The target is ribosome maturation factor RimM from Odoribacteraceae.

Target sequence: MVKREDCVKIGEIGKTHNLQGALVVYTDNDLLEQYMDEPVFIFLEGAPVPFYIAEDGLTERNHSSYIVKFDFVDSKEQADRLVGCDLLMEKYLLEEEDKLPFELSDLIGYSVLDELTGETGVVEQVDNYSGNVVLTIKIFSKEILLPVSDEYVLDISHDEKRMHVNISEEIKELY

Starting binder: MEDELRELRGAKTPGEAIEVMLRIISRYGAKNPRVREVYKEFVDLVLRVVDIMRRERRYRRNQ

Co-folded model of the target and the binder:
């Protein structure tokens, strides 16, 4: 089941555009263009609901908006029910190669497997101290600062949003 | 697919219906003609449910 936590907001539905169900969508990114063939989710009454952009259903309106026609939303009445809703995209899609230059902050939310103990955690924060990149990892109720280097970060899987690390005894003794 | 269609039509909550629909799309593909027919019914159902829920909320607020 796709949950809200599996998604990120990519825009919002502003108003109806015509009598045939097209909508004006406000967004500051081009993700709709990049992922036209994937489901886009609309947050309706507490749940992400999958919608698909119709063939030739995406037209750039201006710098901050598109005209979008969704499959089977075929009247102004139907479209009106979507006005004001958040437009969402599944997080796993945004780990594809077509996103903007990799930002270190994109690692926030990744799961962490400590290969030495088998314990799991989550990246809460990423800091760059003059070229020294440090992750803040939450494992249980503790926060551990882990330097990003080949010694400590063994593997990163963007498709699983997971990394494998070695949290040495030296690091654990600091916390 | 007949079992999944029965499950979808028997769904008791919007969340249950969404889960079944996503499973159908995942298993048979969004471009499959039968899946598209089912999905059309799903969209129509969801939009009617949203309309009903919003009307009920407005009614309670005006009490």
């Amino acid at each position: 089941m796709v949950k809200r936590e599996d998604c990120v907001k990519i825009g919002e539905i502003g108003k109806t555009h015509n009598l045939q169900g097209a909508l004006v969508v406000y967004t500051d990114n081009d993700l709709l263009e990049q992922y036209m063939d994937e489901p886009v989710f609309i947050f309706l009454e507490g749940a992400p609901v999958p919608f698909y952009i119709a063939e030739d259903g995406l037209t750039e309106r201006n710098h901050s908006s598109y005209i979008v026609k969704f499959d089977f939303v075929d009247s102004k009445e139907q479209a009106d029910r979507l006005v004001g809703c958040d437009l969402l995209m599944e997080k796993y899609l945004l780990e594809e190669e077509d996103k903007l230059p990799f930002e270190l902050s994109d690692l926030i939310g990744y799961s962490v497997l400590d290969e030495l103990t088998g314990e799991t955690g989550v990246v809460e924060q990423v800091d760059n101290y003059s070229g020294n990149v440090v992750l803040t990892i939450k494992i249980f109720s503790k926060e551990i600062l882990l330097p990003v280097s080949d010694e400590y970060v063994l593997d990163i899987s963007h498709d699983e949003k997971r990394m494998h690390v070695n949290i040495s005894e030296e690091i654990k003794e600091l916390y | 697919m007949e079992d999944e269609l029965r499950e979808l039509r028997g769904a008791k909550t919007p969340g249950e219906a969404i889960e079944v629909m996503l499973r159908i799309i995942s298993r048979y593909g969004a471009k499959n003609p039968r899946v598209r027919e089912v999905y059309k019914e799903f969209v129509d159902l969801v939009l009617r449910v949203v309309d009903i829920m919003r009307r009920e909320r407005r009614y309670r607020r005006n009490q």

Nothing here has been measured in an assay: all structures and all effects on binding are a model's predictions.

In the starting design, the first incumbent, binder K40 rests against target F72. Does the K40→V variant still hold onto the target as well? No, it is predicted to hold on far less well. The model finds no reliable placement for it. A short, branched valine may lack lysine's reach, and it suits a helix less well.

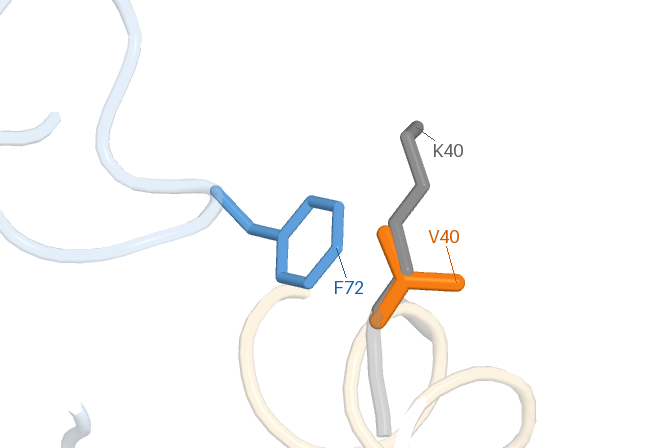
K40→V beside target F72, with the old side chain in gray, the new one in orange and the target's residues in blue. Only one of the repeated predictions is pictured each time, with dashes for its possible hydrogen bonds; the text counts only contacts that most of the models share.

What does K40→W, a large ring in place of the lysine touching target F72, do to affinity? It lowers predicted affinity sharply. The binding geometry is again uncertain, but bulk and a greasy surface appear to be no substitute for a flexible, charged chain.

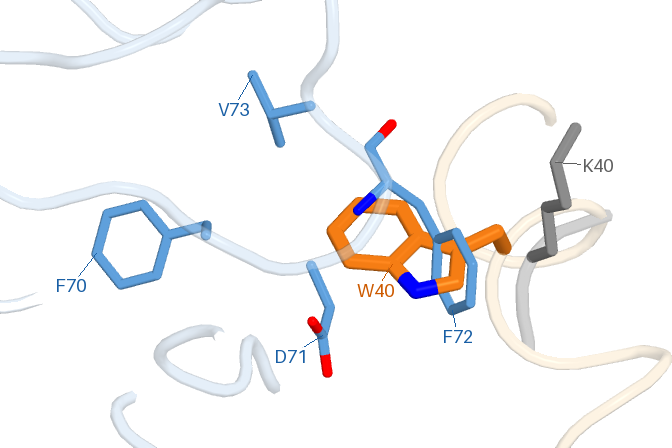
K40→W laid onto the earlier design's pose, with target F70, D71, F72 and V73.

Does K40→M, at the same contact with target F72, enhance affinity over the incumbent? No, computed affinity is diminished. Methionine still lies against F72, so a long, flexible chain may recover part of lysine's role. All three replacements remove the positive charge, which suggests that it matters too.

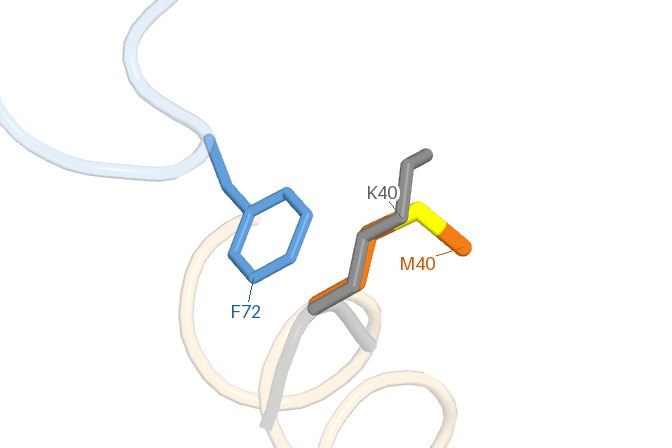
K40→M next to target F72.

Binder F42 covers target V49 and P50, and binder R57 forms a salt bridge with target E45. True or false: F42→H with R57→K would boost affinity. False; predicted affinity goes down. No dependable pose emerges. Histidine is more polar than this nonpolar patch probably prefers, and lysine may pair less well with E45, but this step cannot separate the two.

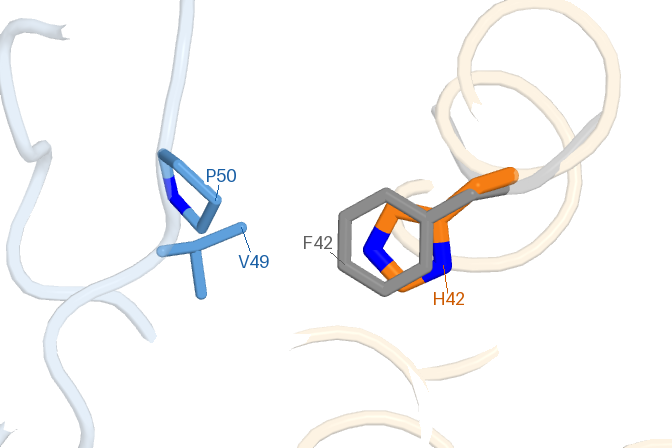
F42→H with target V49 and P50.

What's the verdict on F42→R with D51→N, which replace the ring on target V49 and P50 and the acid paired with target R81? Strongly unfavourable, with much weaker modelled binding. The complex cannot be placed with confidence. Putting a charge on a nonpolar patch and removing a salt bridge are both plausible costs.

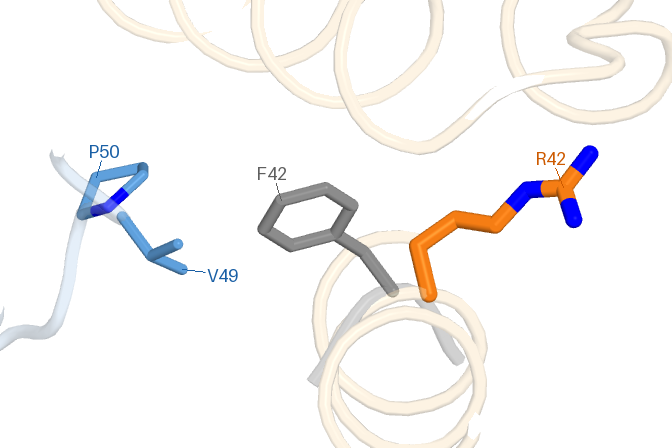
F42→R with target V49 and P50.

Binder Y39 hydrogen-bonds to the backbone of target P50 and leans on target Y52 and F72. If the incumbent acquires Y39→F, which direction would binding move? Upward, the model predicts, and this variant becomes the incumbent. F39 gives up the hydrogen bond and nestles among target P50, F51, Y52 and F72. Perhaps burying tyrosine's hydroxyl costs more than its bond repays.

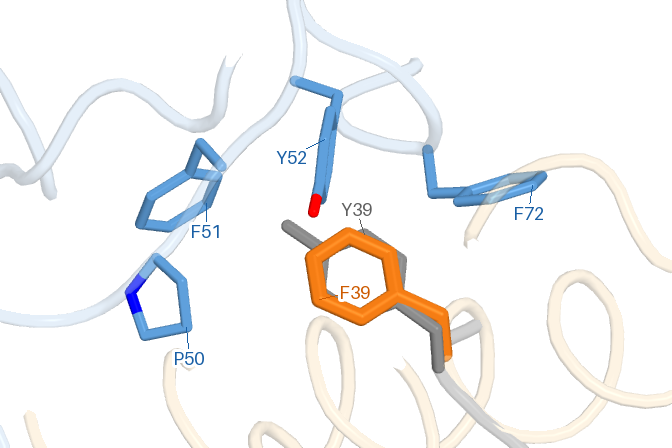
Y39→F among target P50, F51, Y52 and F72.

L5, in the binder's first helix, makes no lasting contact with the target. Does the L5→V variant hold on as well as before? Yes, and even better by prediction, so the change is carried forward. V5 makes no steady contact either. Elsewhere, binder L47 gains a backbone hydrogen bond with target R81, and binder V50 loses touch with target E45. Any benefit is presumably indirect, perhaps through how the helices settle.

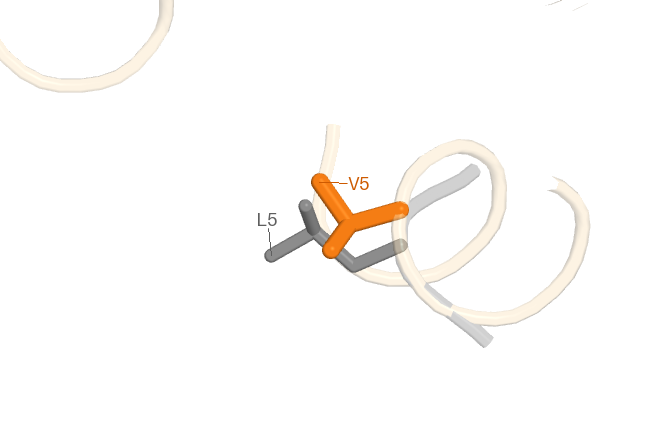
L5→V, with no target residue close enough to draw.

In the binder's third helix, V46 touches target V49 and V50 touches target L44. What do V46→Y and V50→Y together do to affinity? They lower it greatly in the model, which finds no convincing bound arrangement. There may be too little room for tyrosine at one or both sites.

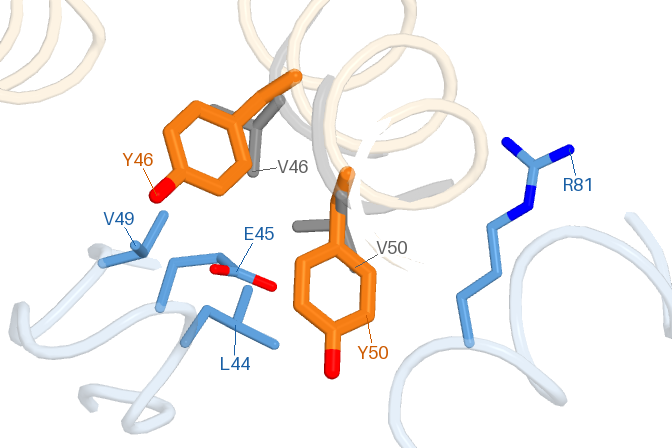
V46→Y and V50→Y with target L44, E45, V49 and R81.

Binder R36 forms a salt bridge with target D71 and lies along target F72. Does the R36→V variant show enhanced affinity? No, its predicted affinity is much diminished. Valine keeps the F72 contact but cannot pair with D71, which points to the salt bridge as the valuable part.

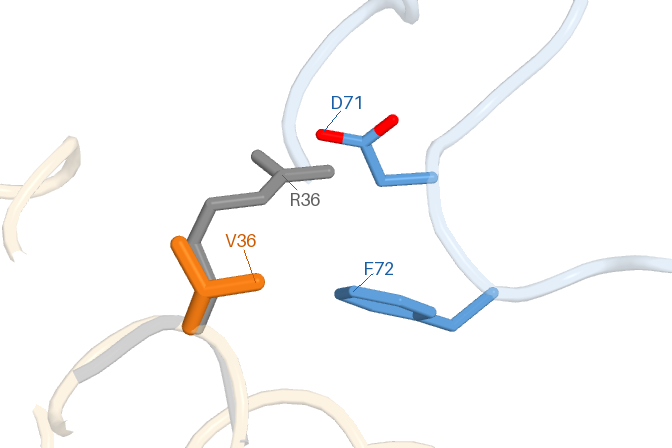
R36→V with target D71 and F72.

True or false: I25→Y, where the binder's second helix meets target Y52, would boost affinity. False; computed affinity falls steeply. Y25 still touches Y52, and binder V50 regains its contact with target E45, so the contacts do not explain the loss.

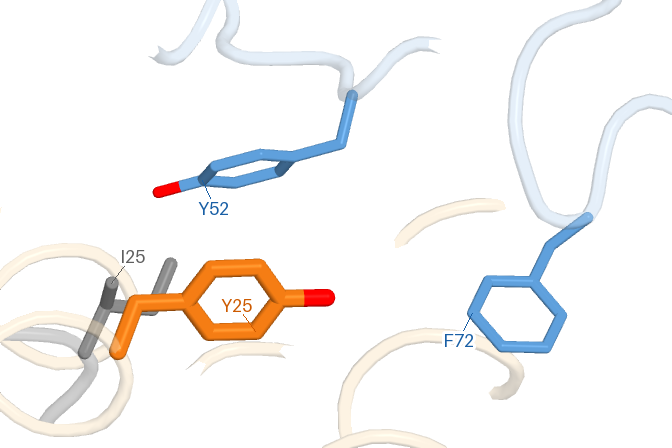
I25→Y with target Y52 and F72.

What's the verdict on M53→Q, at a binder residue resting against target E45? Neutral: predicted binding is about the same, and the incumbent stays. Glutamine also reaches E45, suggesting that a polar chain of similar length serves equally well.

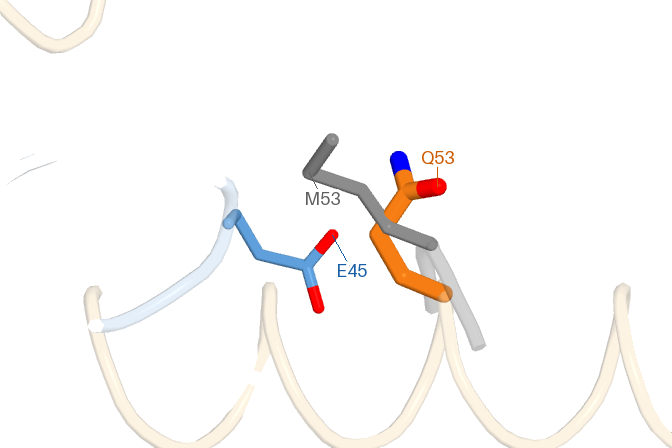
M53→Q beside target E45.

A11 sits in a binder loop without a steady target contact. If the incumbent acquires A11→E, which way would binding move? Far downward, according to the model. E11 finds no regular partner on the target, and binder L47 loses its backbone hydrogen bond with target R81. The larger, charged residue might disturb the loop, though the contacts leave the cause unclear.

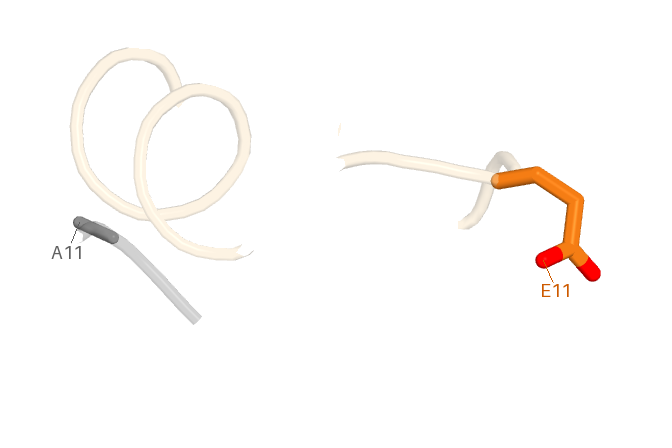
A11→E, with the old binder laid onto the new pose and no target residue near enough to draw.

Binder I18 only grazes target A47, P48, V49 and P50, while binder L47 sits against target Q78, R81 and L82. Does a variant with I18→A and L47→F still hold on as well? Yes, it is predicted to hold on better, and both changes join the incumbent. F47 keeps those neighbours and adds target V73, though the backbone hydrogen bond goes, and A18 remains peripheral. Binder P14 now meets target E45, while binder A30 and V50 leave target Y52 and L82's distant sequence neighbour L44, respectively. The ring may fill its site more fully, but neither change is tested alone.

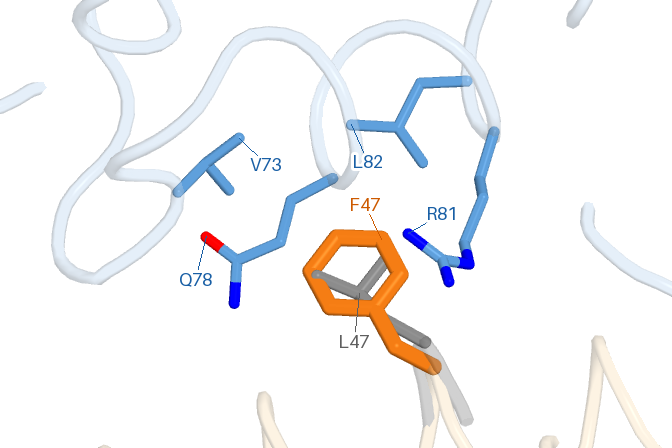
L47→F among target V73, Q78, R81 and L82.

Binder V43 is tucked against target F51 and F72, and binder V50 just brushes target E45. What does V43→F with V50→K do to affinity? It lowers expected affinity drastically, leaving no trustworthy pose. Crowding at position 43 is plausible, though the lysine could also be responsible.

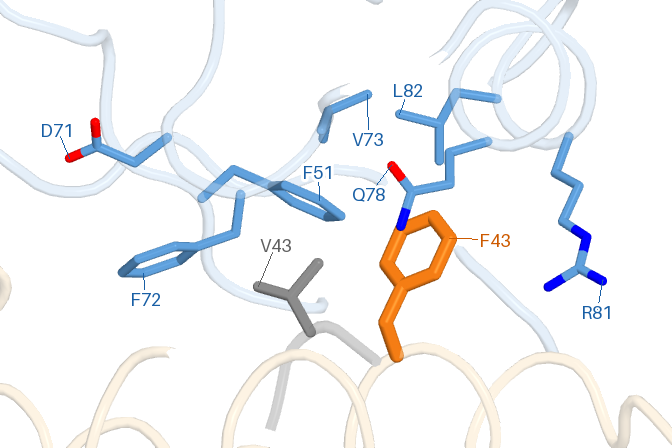
V43→F with target F51, D71, F72, V73, Q78, R81 and L82.

Does D44→S, at a binder residue that only skims target Q78, enhance affinity over the incumbent? No, modelled affinity is comparable, and the change is not kept. Serine has no steady target contact, so the original touch probably contributes little.

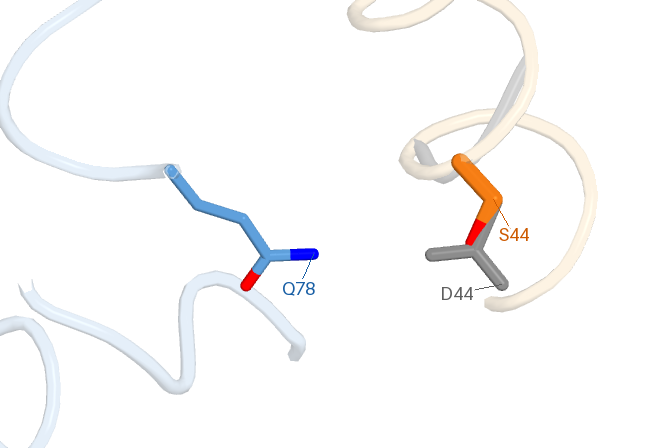
D44→S near target Q78.

Binder F39 contacts target P50, F51, Y52 and F72. True or false: F39→Q would boost affinity. False; predicted affinity stays about level, and F39 remains. Glutamine retains only F72, so the extent of contact does not explain the result. The earlier gain here may owe more to removing tyrosine than to phenylalanine's packing.

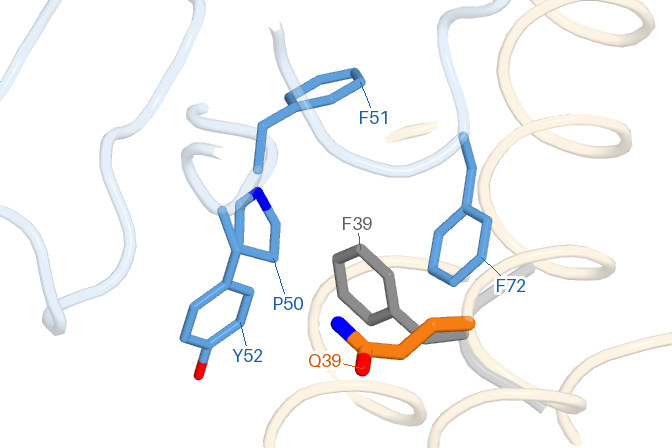
F39→Q with target P50, F51, Y52 and F72.

The best design of the series carries L5→V, I18→A, Y39→F and L47→F. It ranks far above the start in predicted binding, with a confidently modelled interface.

Final binder: MEDEVRELRGAKTPGEAAEVMLRIISRYGAKNPRVREVFKEFVDLVFRVVDIMRRERRYRRNQ

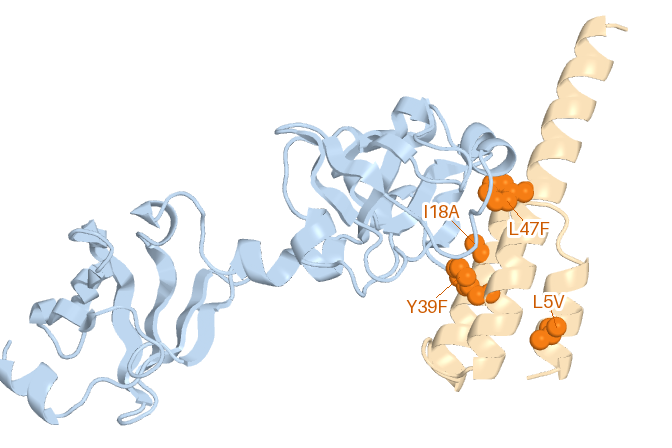
The final complex, with the target in pale blue, the binder in pale orange and the side chains that differ from the start as orange spheres.

The predictions favour a binder whose third helix lays nonpolar side chains on the target and flanks them with salt bridges. Binder F42 and V46 cover the patch around target V49, binder V43 meets target F51 and F72, and binder F47, favoured together with A18, reaches target V73 and L82. From the second helix, L22 lies on target V2, F41 and P50, and I25 on target Y52. Binder R36 pairs with target D71, binder D51 with target R81, and binder R54 and R57 with target E45. Of these pairs, only R36's is probed alone, and it appears important.

On the binder, the model prefers lysine at 40, valine over leucine at 5, and phenylalanine or glutamine over tyrosine at 39, and it tolerates serine at 44 and glutamine at 53. It argues against valine at 36, tyrosine at 25 and glutamate at 11. On the weaker evidence of paired changes, it also argues against polar or charged residues at 42 and large side chains in place of the valines at 43, 46 and 50.